Interviewer: The target is large ribosomal subunit protein bL12 from Solidesulfovibrio magneticus: MSEITKEQVVDFIANMTVLELSQFIKELEEKFGVSAAAPAMGMMMAAPAAGEAAPAEEEKTEFDVILTNAGGNKIAVIKVVRALTGLGLKEAKAKVDELPSSIKEAVSKAEAEDAKKQLEESGATCEIK

The starting antibody Fv is: VH: QVQLVQSGAEVKKPGASVKVSCKAFGYTFTKNNIHWVRQAPGQGLEWVGWIVPFAGIARYAQKFQGRVTMTRDTSISTAYMELSRLRSDDTAVYYCARDGIDSDEQLVSWGQGTMVTVSS VL: DIQMTQSPSSVSASVGDRVTIACQASQYIDDDLNWYQQRPGKAPQLLIYAASNLQSGVPSRFSGSGSGTDFTLTINSLQPEDFATYYCQQDYGSTMTFGGGTKLEIK

Here is the predicted structure of the unmutated complex.
């Protein structure tokens, strides 16, 4: 009697109403991957993409800035990347050498556009996603 | 020959602001960062911050965050450091310095220094 | 910020001596450490970059070593012009920091 069995857990929840059972089934499906969970906001966006045509009208509140091309002056781009990100020298070099690379993650639209502008002024090409 | 020429000495009262200039000669101003380093009398070197002249973005040591602003005017190859709400312990020589030609941040060329004295 | 600790804070030595100055970083900084010499009343001058590389025009009696957190500047056969203050500086992090300095004085 020192272990909790699946049958004990199932019996406990079997005494629930149909609505409660439906919620428990969703929890089990989430654990075992039978149906997609509807988790936090970020995972909610992933769940709609799995089941049907994407809901194209959901407004993004977080953006990534992706460096796609360093242009003709890698040294200038590296210095801008260090200033924007606070990364150490070797990490910043890697971001510029191993393209495409993420320079900003989960930032506001204004911050993403400002970073993109500064990177493009150094001669780089980047995208906001 | 690379040369950084700074503005002249300043005497300020507590609570005032000071703006030090650093004019660059002998290289393409936008290719290297400009750092600001200060030295209180009889004391060591203290990094204040740096600016990327190409983009106009700057980073500051945490101690100076909110009191220092670094800017530049690329048309005259000049960097500026402004320090506000001055205190007596801001009395120091303020140097500008150019970092290396490569991506390293070693300070290869230094200005002559600008003495800023803060006294009541 | 990455703190840089220099030791000793001062040292007295004679011309011809060998002097060793230590610098310790509060965290791993690879070989991203520079050494500067400052003579009285002058701006600092770069001696060593990337822990062990001599800057152009620096005499070969200067050498640097170390990586990670522990670094050393060595001056072999001191000359009169070597009596100055020496600073280490890290360029690994997002901000630069200097050690507290080591004043080298004539004995």
């Amino acid at each position: 009697m020192s272990e909790i069995t699946k049958e004990q857990v199932v019996d406990f929840i079997a005494n629930m109403t149909v609505l409660e059972l439906s919620q428990f089934i969703k929890e089990l499906e989430e654990k075992f991957g039978v149906s997609a969970a509807a988790p936090a906001m970020g995972m909610m966006m992933a769940a709609p993409a799995a089941g049907e045509a994407a809901p194209a009208e959901e407004e993004k509140t977080e953006f990534d800035v992706i460096l796609t091309n360093a242009g003709g002056n890698k040294i200038a781009v590296i210095k801008v990347v260090r200033a924007l990100t606070g990364l150490g020298l070797k990490e910043a070099k890697a971001k510029v050498d191993e393209l495409p690379s993420s320079i900003k993650e989960a930032v506001s639209k204004a911050e993403a556009e400002d970073a993109k502008k500064q990177l493009e002024e150094s001669g780089a090409t980047c995208e906001i996603k | 020959q690379v040369q950084l020429v700074q503005s002249g000495a300043e005497v300020k009262k507590p609570g005032a602001s000071v703006k030090v200039s650093c004019k660059a000669f002998g290289y393409t101003f936008t290719k290297n960062n400009i750092h600001w380093v200060r030295q209180a009398p009889g004391q060591g070197l203290e990094w204040v911050g740096w600016i990327v002249p190409f983009a106009g973005i700057a980073r500051y040591a945490q101690k100076f965050q909110g009191r220092v602003t670094m800017t530049r005017d690329t048309s005259i190859s000049t960097a500026y450091m402004e320090l506000s709400r001055l205190r007596s312990d801001d009395t120091a020589v303020y140097y500008c310095a150019r970092d290396g030609i490569d991506s390293d941040e070693q300070l290869v060329s230094w200005g002559q220094g600008t003495m800023v004295t803060v006294s009541s | 910020d990455i703190q840089m600790t220099q030791s000793p804070s001062s040292v007295s030595a004679s011309v011809g001596d060998r002097v060793t100055i230590a610098c310790q970083a509060s965290q791993y900084i690879d070989d991203d450490l520079n050494w500067y010499q400052q003579r009285p009343g002058k701006a600092p001058q770069l001696l060593i970059y990337a822990a062990s590389n001599l800057q152009s025009g620096v005499p070969s009696r200067f050498s640097g070593s170390g990586s990670g957190t522990d670094f050393t500047l060595t001056i072999n056969s001191l000359q009169p012009e070597d009596f100055a203050t020496y600073y280490c500086q890290q360029d690994y992090g997002s901000t630069m920091t200097f050690g507290g300095g080591t004043k080298l004085e004539i004995k």

Where do they meet?

Designer: On a mostly helical patch, where the target's Lys79, Arg82 and Lys90 meet acidic binder residues and its Ala83 and Leu84 lie against CDR-H2. Binder residues here carry VH or VL, numbered sequentially along each chain; all others are the target's. Every structure and every shift in binding is a computed prediction, unconfirmed by measurement.

Interviewer: What does VH Ile101→Tyr do?

Designer: Predicted binding is about unchanged, so the start remains the working design. This CDR-H3 isoleucine only grazes Ile75, and the tyrosine design cannot be placed reliably.

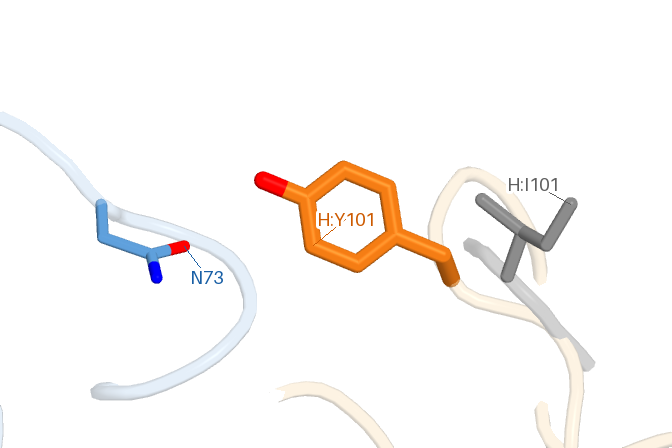
VH Ile101→Tyr near Asn73, with the old side chain gray, the new one orange and target residues blue. In every panel, a dashed line is a polar contact in that particular model; the description keeps to bonds found in a majority of the models.

Interviewer: And VH Ile57→His, VH Gly100→Tyr and VL Tyr92→Arg together?

Designer: Computed binding goes down. Originally VH Ile57 rests against Ala83, Leu84 and Gln118, VH Gly100 skims Lys79, and VL Tyr92 shares a backbone hydrogen bond with Leu89. The new pose is uncertain, and no single substitution can be blamed.

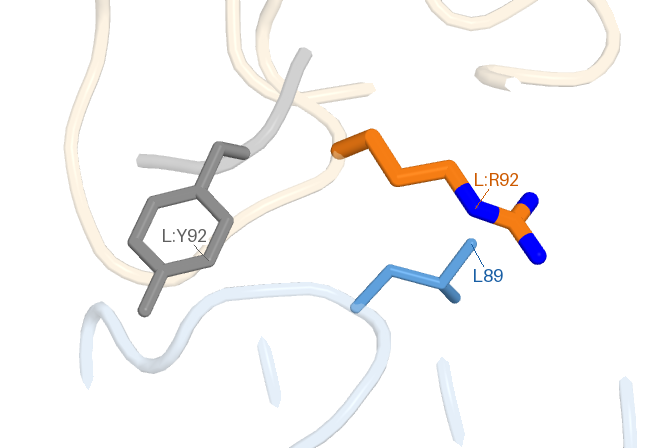
VL Tyr92→Arg beside Leu89.

Interviewer: What about VH Arg59→Asp?

Designer: A predicted loss. The CDR-H2 arginine hydrogen-bonds to the backbone of Ala83 and Leu84. There is no dependable new pose, but a short acid presumably cannot replace a donor to backbone carbonyls.

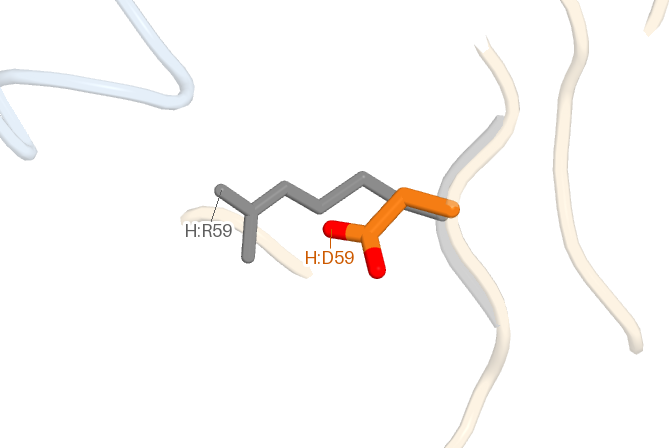
VH Arg59→Asp, with the old binder overlaid on the new pose.

Interviewer: How do VH Ile57→Leu, VH Ile101→Tyr and VL Ser94→Ala fare?

Designer: They are predicted to boost binding, and all enter the working design. Each keeps its neighbours: Ala83, Leu84 and Gln118 for VH Leu57, Ile75 faintly for VH Tyr101, and Gly86 for VL Ala94. Elsewhere VH Phe54 gains Val80, while VL Asp31 loses its salt bridge to Lys90. Better nonpolar fit may contribute, but the credit cannot be divided.

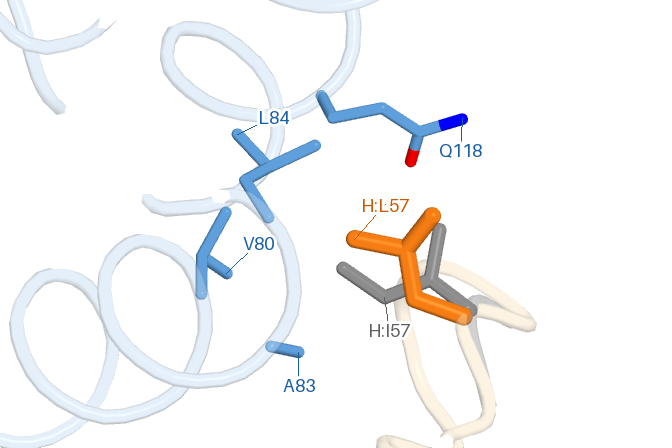
VH Ile57→Leu among Val80, Ala83, Leu84 and Gln118.

Interviewer: What happens with VL Asp91→Glu?

Designer: Computed binding probably goes down. Both CDR-L3 acids hydrogen-bond to Arg82 through their backbone, so the extra length adds no direct contact. Some packing appears elsewhere, but hydrogen bonds from VH Ser103 to Lys93 and VL Tyr92 to Leu89 disappear.

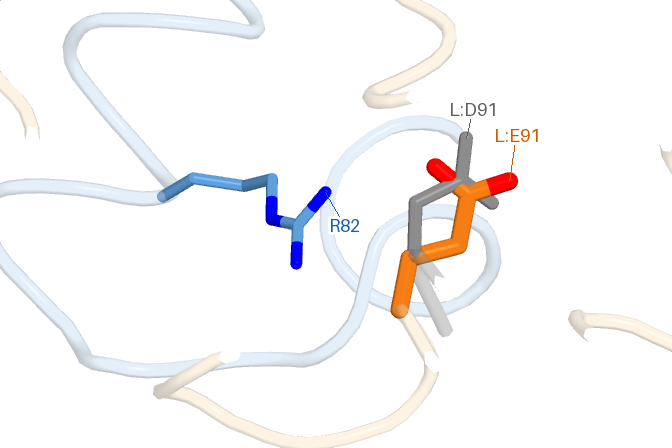
VL Asp91→Glu beside Arg82.

Interviewer: And VH Ser103→Asn, VH Glu105→Asp and VL Asp91→Met?

Designer: A slight predicted gain, and all three are carried forward. In CDR-H3, VH Asn103 trades serine's hydrogen bond to Lys93 for ones to Arg82 and the Ile75 backbone. VH Asp105 forms a salt bridge with Arg82, which the glutamate was only brushing. VL Met91 gives up its position's bond to Arg82, perhaps offsetting part of the benefit.

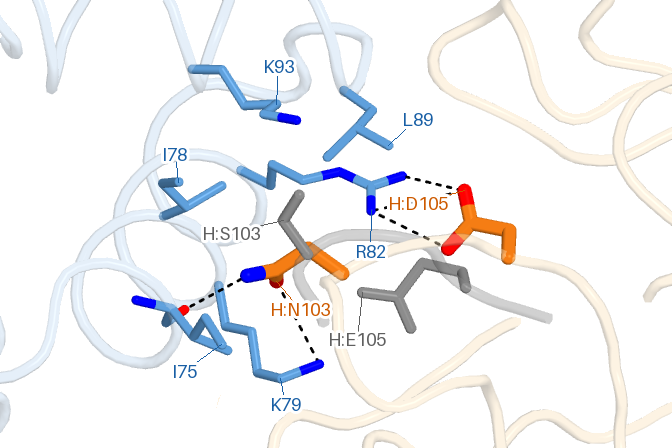
VH Ser103→Asn and VH Glu105→Asp with Ile75, Ile78, Lys79, Arg82, Leu89 and Lys93.

Interviewer: What comes of VH Asn32→His, VH Asn33→Asp and VH Asn103→Asp?

Designer: Predicted binding holds level, so none is kept. In CDR-H1, VH position 32 stays out of steady contact, while VH Asp33 pairs with Lys79. VH Asp103 pairs with Lys93 but sheds the asparagine's contacts, and the pose shifts. The new salt bridges may merely balance what is lost.

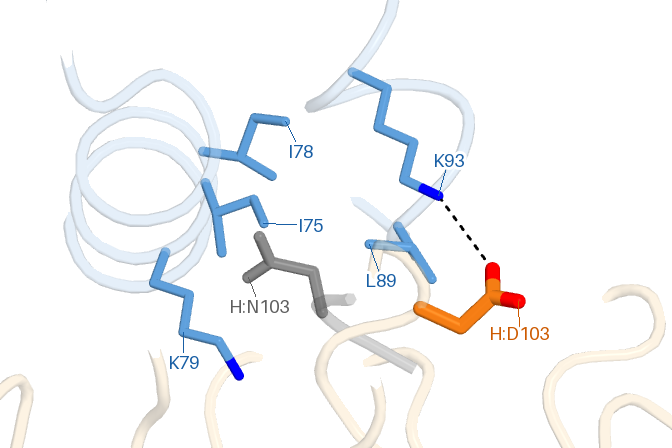
VH Asn103→Asp with Ile75, Ile78, Lys79, Leu89 and Lys93.

Interviewer: What about VH Leu57→Ile, VH Asp105→Glu and VL Ala94→Thr?

Designer: That combination is predicted to diminish binding. VH Glu105 still pairs with Arg82, and VL Thr94 adds a hydrogen bond to the Gly86 backbone. However, VH Ile57 lacks leucine's contact with Val80, and VH Phe54 leaves Val80 too. Uncovering that nonpolar spot is one possible cause.

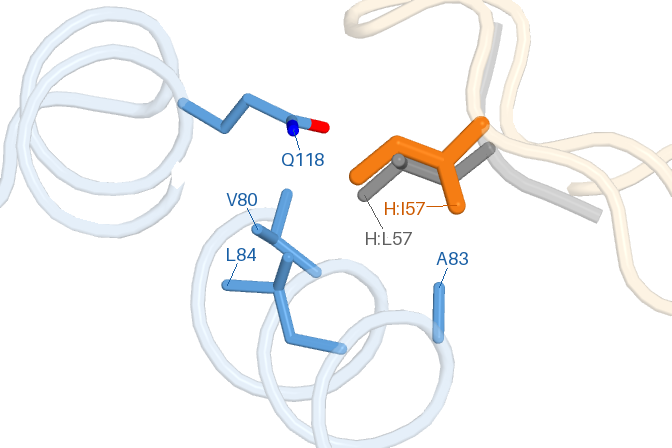
VH Leu57→Ile among Val80, Ala83, Leu84 and Gln118.

Interviewer: How does VH Asp104→Leu fare?

Designer: Computed binding barely moves, and the aspartate stays. Where it only grazes Leu89, leucine reaches from CDR-H3 to Ile75, Ile78, Lys79 and Leu89. But VH Asn103 loses its hold on Ile75, so the neighbours may be competing for one surface.

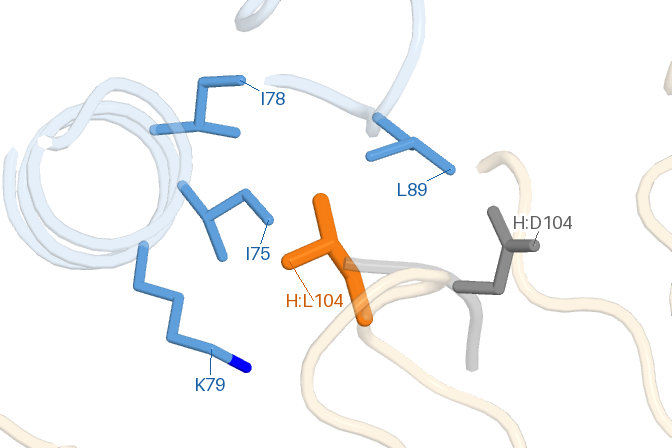
VH Asp104→Leu with Ile75, Ile78, Lys79 and Leu89.

Interviewer: And VH Asp102→Glu?

Designer: Computed binding goes up, making this the working design. The longer side chain settles against Ile75, which aspartate hardly reaches. Around it, VH Tyr101 gains a backbone hydrogen bond to Lys79, and VH Asp104 takes over the Lys79 salt bridge from VH Asp99. The benefit may come from this wider rearrangement of CDR-H3.

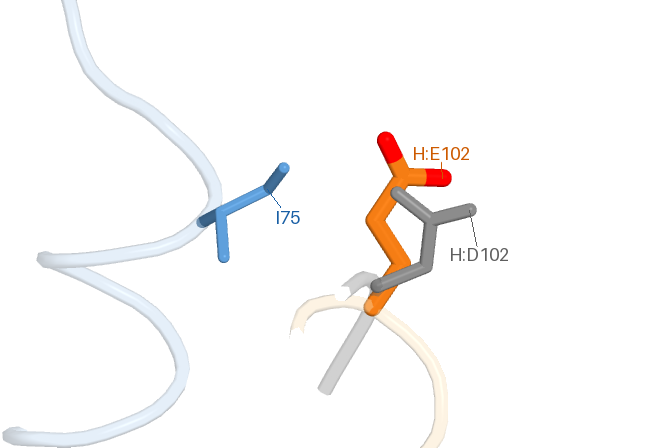
VH Asp102→Glu beside Ile75.

Interviewer: What do VH Phe54→Leu, VH Leu57→Ser and VH Asn103→Tyr do?

Designer: They leave predicted binding much the same and are not adopted. In a shifted pose, VH position 54 moves from Ala76, Lys79 and Val80 to Glu121 and Ser122. VH Ser57 swaps packing against Ala83 and Gln118 for a hydrogen bond to Gln118, and VH Tyr103 finds no lasting partner.

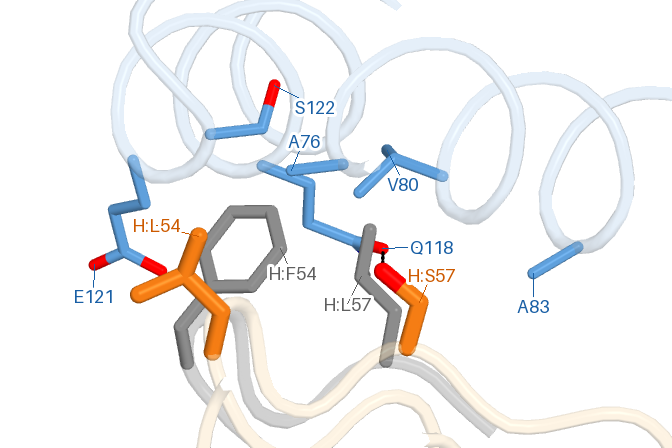
VH Phe54→Leu and VH Leu57→Ser with Ala76, Val80, Ala83, Gln118, Glu121 and Ser122, the old binder overlaid on the new pose.

Interviewer: And VH Trp50→Gln, VH Val52→Gln and VH Arg59→Trp?

Designer: The result is a predicted loss. The pose moves, and the glutamines hydrogen-bond to Lys79, Ala76 and Ser122. Gone are the VH Trp50 ring against Arg82 and Ala83 and the VH Arg59 bond to Ala83, although VH Trp59 covers Val80 and Ala83. The new polar contacts apparently cannot make up for the original CDR-H2 fit.

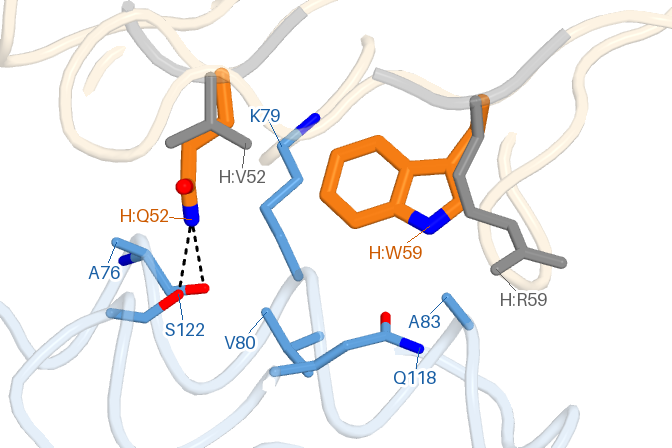
VH Arg59→Trp and VH Val52→Gln with Ala76, Lys79, Val80, Ala83, Gln118 and Ser122, the old binder overlaid on the new pose.

Interviewer: What about VH Asn103→Tyr alone?

Designer: By itself, it is predicted to diminish binding. Either residue only skims Leu89, so direct contacts do not explain this. VH Trp50 loses Ala83 and VH Asp104 loses Leu89, suggesting an indirect cost that the earlier combination may have masked.

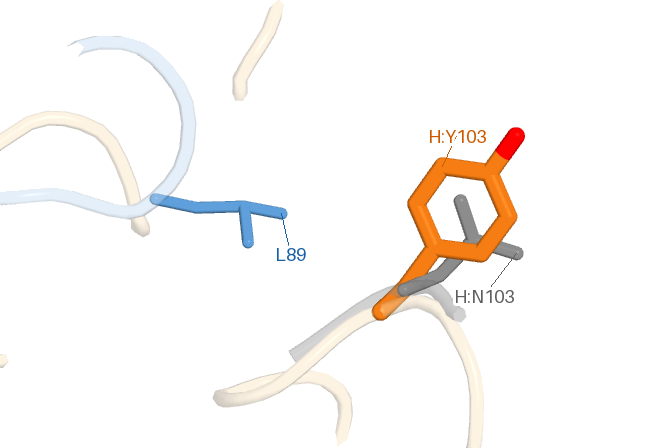
VH Asn103→Tyr near Leu89.

Interviewer: And VH Gly100→Ala?

Designer: Computed binding goes down. Both residues just brush Lys79, but VH Phe54 slips off Lys79 and VH Asp104 off Leu89. CDR-H3 may need glycine's small size or backbone freedom, which would also fit the earlier design with tyrosine here.

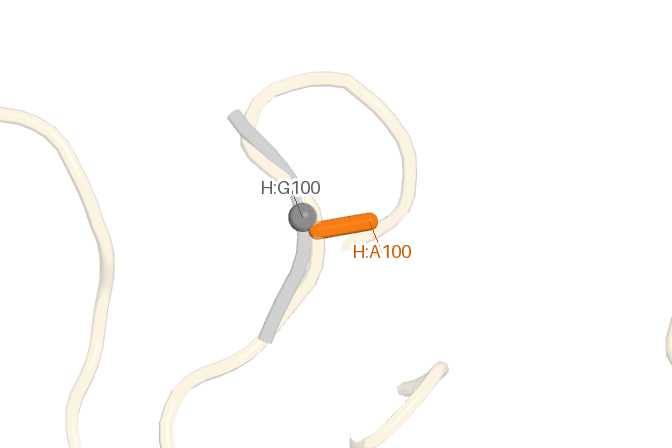
VH Gly100→Ala, with the old binder overlaid on the new pose.

Interviewer: What does VL Asp31→Gln do?

Designer: It brings a predicted gain and joins the working design. The CDR-L1 aspartate has regained its salt bridge with Lys90 by now, whereas glutamine makes no stable contact, so the local change offers no explanation. The benefit may be indirect: VH Asn33 now lies against Lys79, and VH Asp99 pairs with it again.

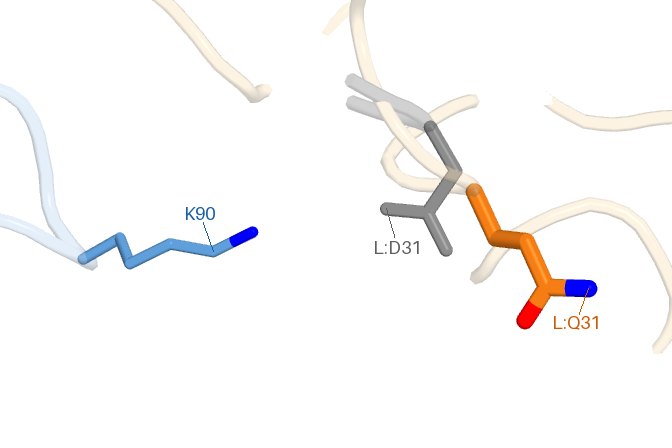
VL Asp31→Gln near Lys90.

Interviewer: How about VH Lys31→Arg?

Designer: There is no appreciable predicted change, so lysine stays. Both are positively charged and scarcely reach Lys79, consistent with a peripheral CDR-H1 position.

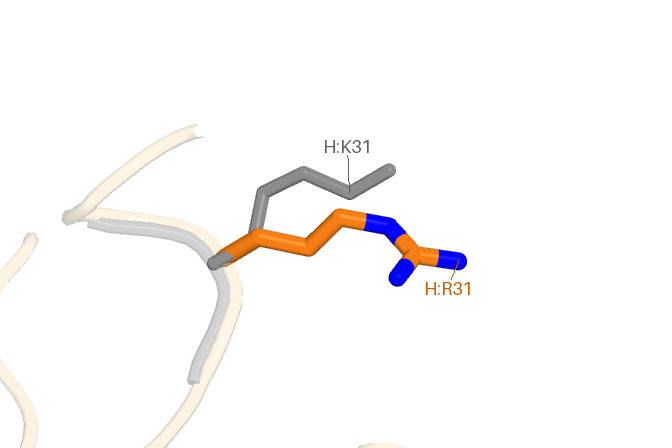
Close-up of VH Lys31→Arg.

Interviewer: And VH Arg59→Asn?

Designer: It is predicted to diminish binding. Asparagine keeps the hydrogen bond to the Ala83 backbone but misses Gly86, and VH Trp50 loses Ala83. Together with the aspartate result, this suggests that arginine's length or charge matters beyond that one bond.

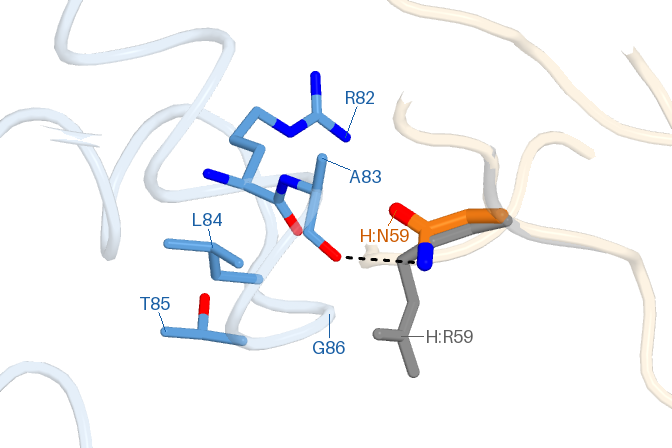
VH Arg59→Asn with Arg82, Ala83, Leu84, Thr85 and Gly86.

Interviewer: What happens with VL Asp32→Tyr?

Designer: A large predicted loss. The CDR-L1 salt bridge to Lys90 gives way to a ring that hardly meets Leu89 or Lys90, and VH Trp50 and VH Arg59 lose their packing against Ala83. Removing the charge, adding bulk, or both seems to unseat the wider interface.

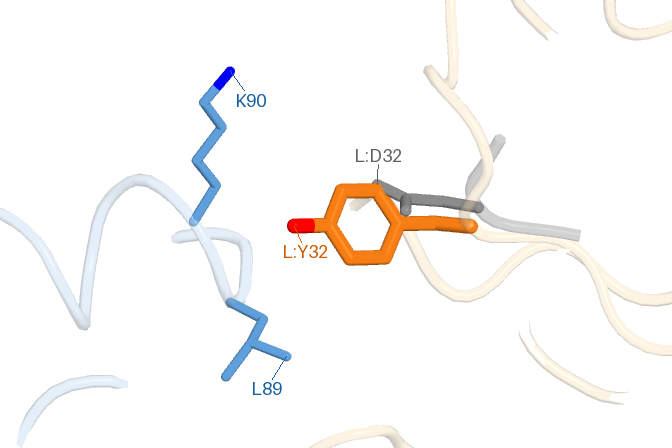
VL Asp32→Tyr with Leu89 and Lys90, the old binder overlaid on the new pose.

Interviewer: Which design comes out best overall?

Designer: The one carrying VH Ile57→Leu, VH Ile101→Tyr, VH Asp102→Glu, VH Ser103→Asn, VH Glu105→Asp, VL Asp31→Gln, VL Asp91→Met and VL Ser94→Ala. It shows a large predicted gain over the start, with moderate confidence in the modelled interface. Its sequence is: VH: QVQLVQSGAEVKKPGASVKVSCKAFGYTFTKNNIHWVRQAPGQGLEWVGWIVPFAGLARYAQKFQGRVTMTRDTSISTAYMELSRLRSDDTAVYYCARDGYENDDQLVSWGQGTMVTVSS VL: DIQMTQSPSSVSASVGDRVTIACQASQYIDQDLNWYQQRPGKAPQLLIYAASNLQSGVPSRFSGSGSGTDFTLTINSLQPEDFATYYCQQMYGATMTFGGGTKLEIK

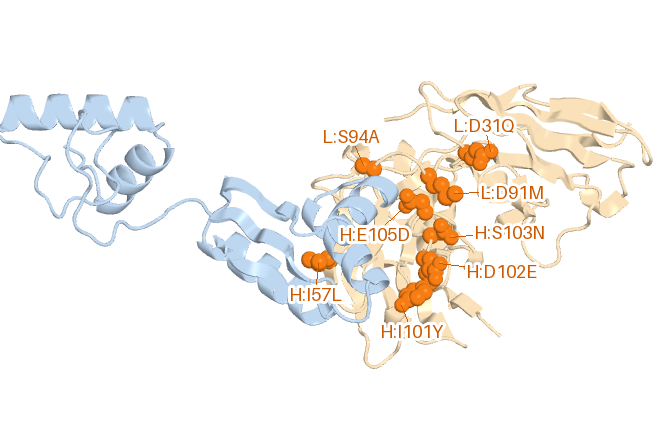
The final complex, with the target pale blue, the binder pale orange and side chains that differ from the start as orange spheres.

Interviewer: So what does this target want from a binder?

Designer: The predictions favor well-placed acids facing its basic residues: VH Asp99 and VH Asp104 at Lys79, VH Asp104 and VH Asp105 at Arg82, and VL Asp30 and VL Asp32 at Lys90. More acid is not automatically better, since neutral glutamine is preferred at VL position 31.

They also favor aromatic and aliphatic cover around Val80, Ala83 and Leu84, supplied by VH Trp50, VH Phe54 and VH Leu57, with the long VH Arg59 bonding to the target's backbone. VH Tyr101 and VH Glu102 cover Ile75.

They disfavor short polar replacements for VH Arg59, enlarging VH Gly100, tyrosine alone at VH position 103 and, above all, tyrosine at VL position 32. Judge each new contact by what it displaces, because extra packing or salt bridges can leave computed binding where it was.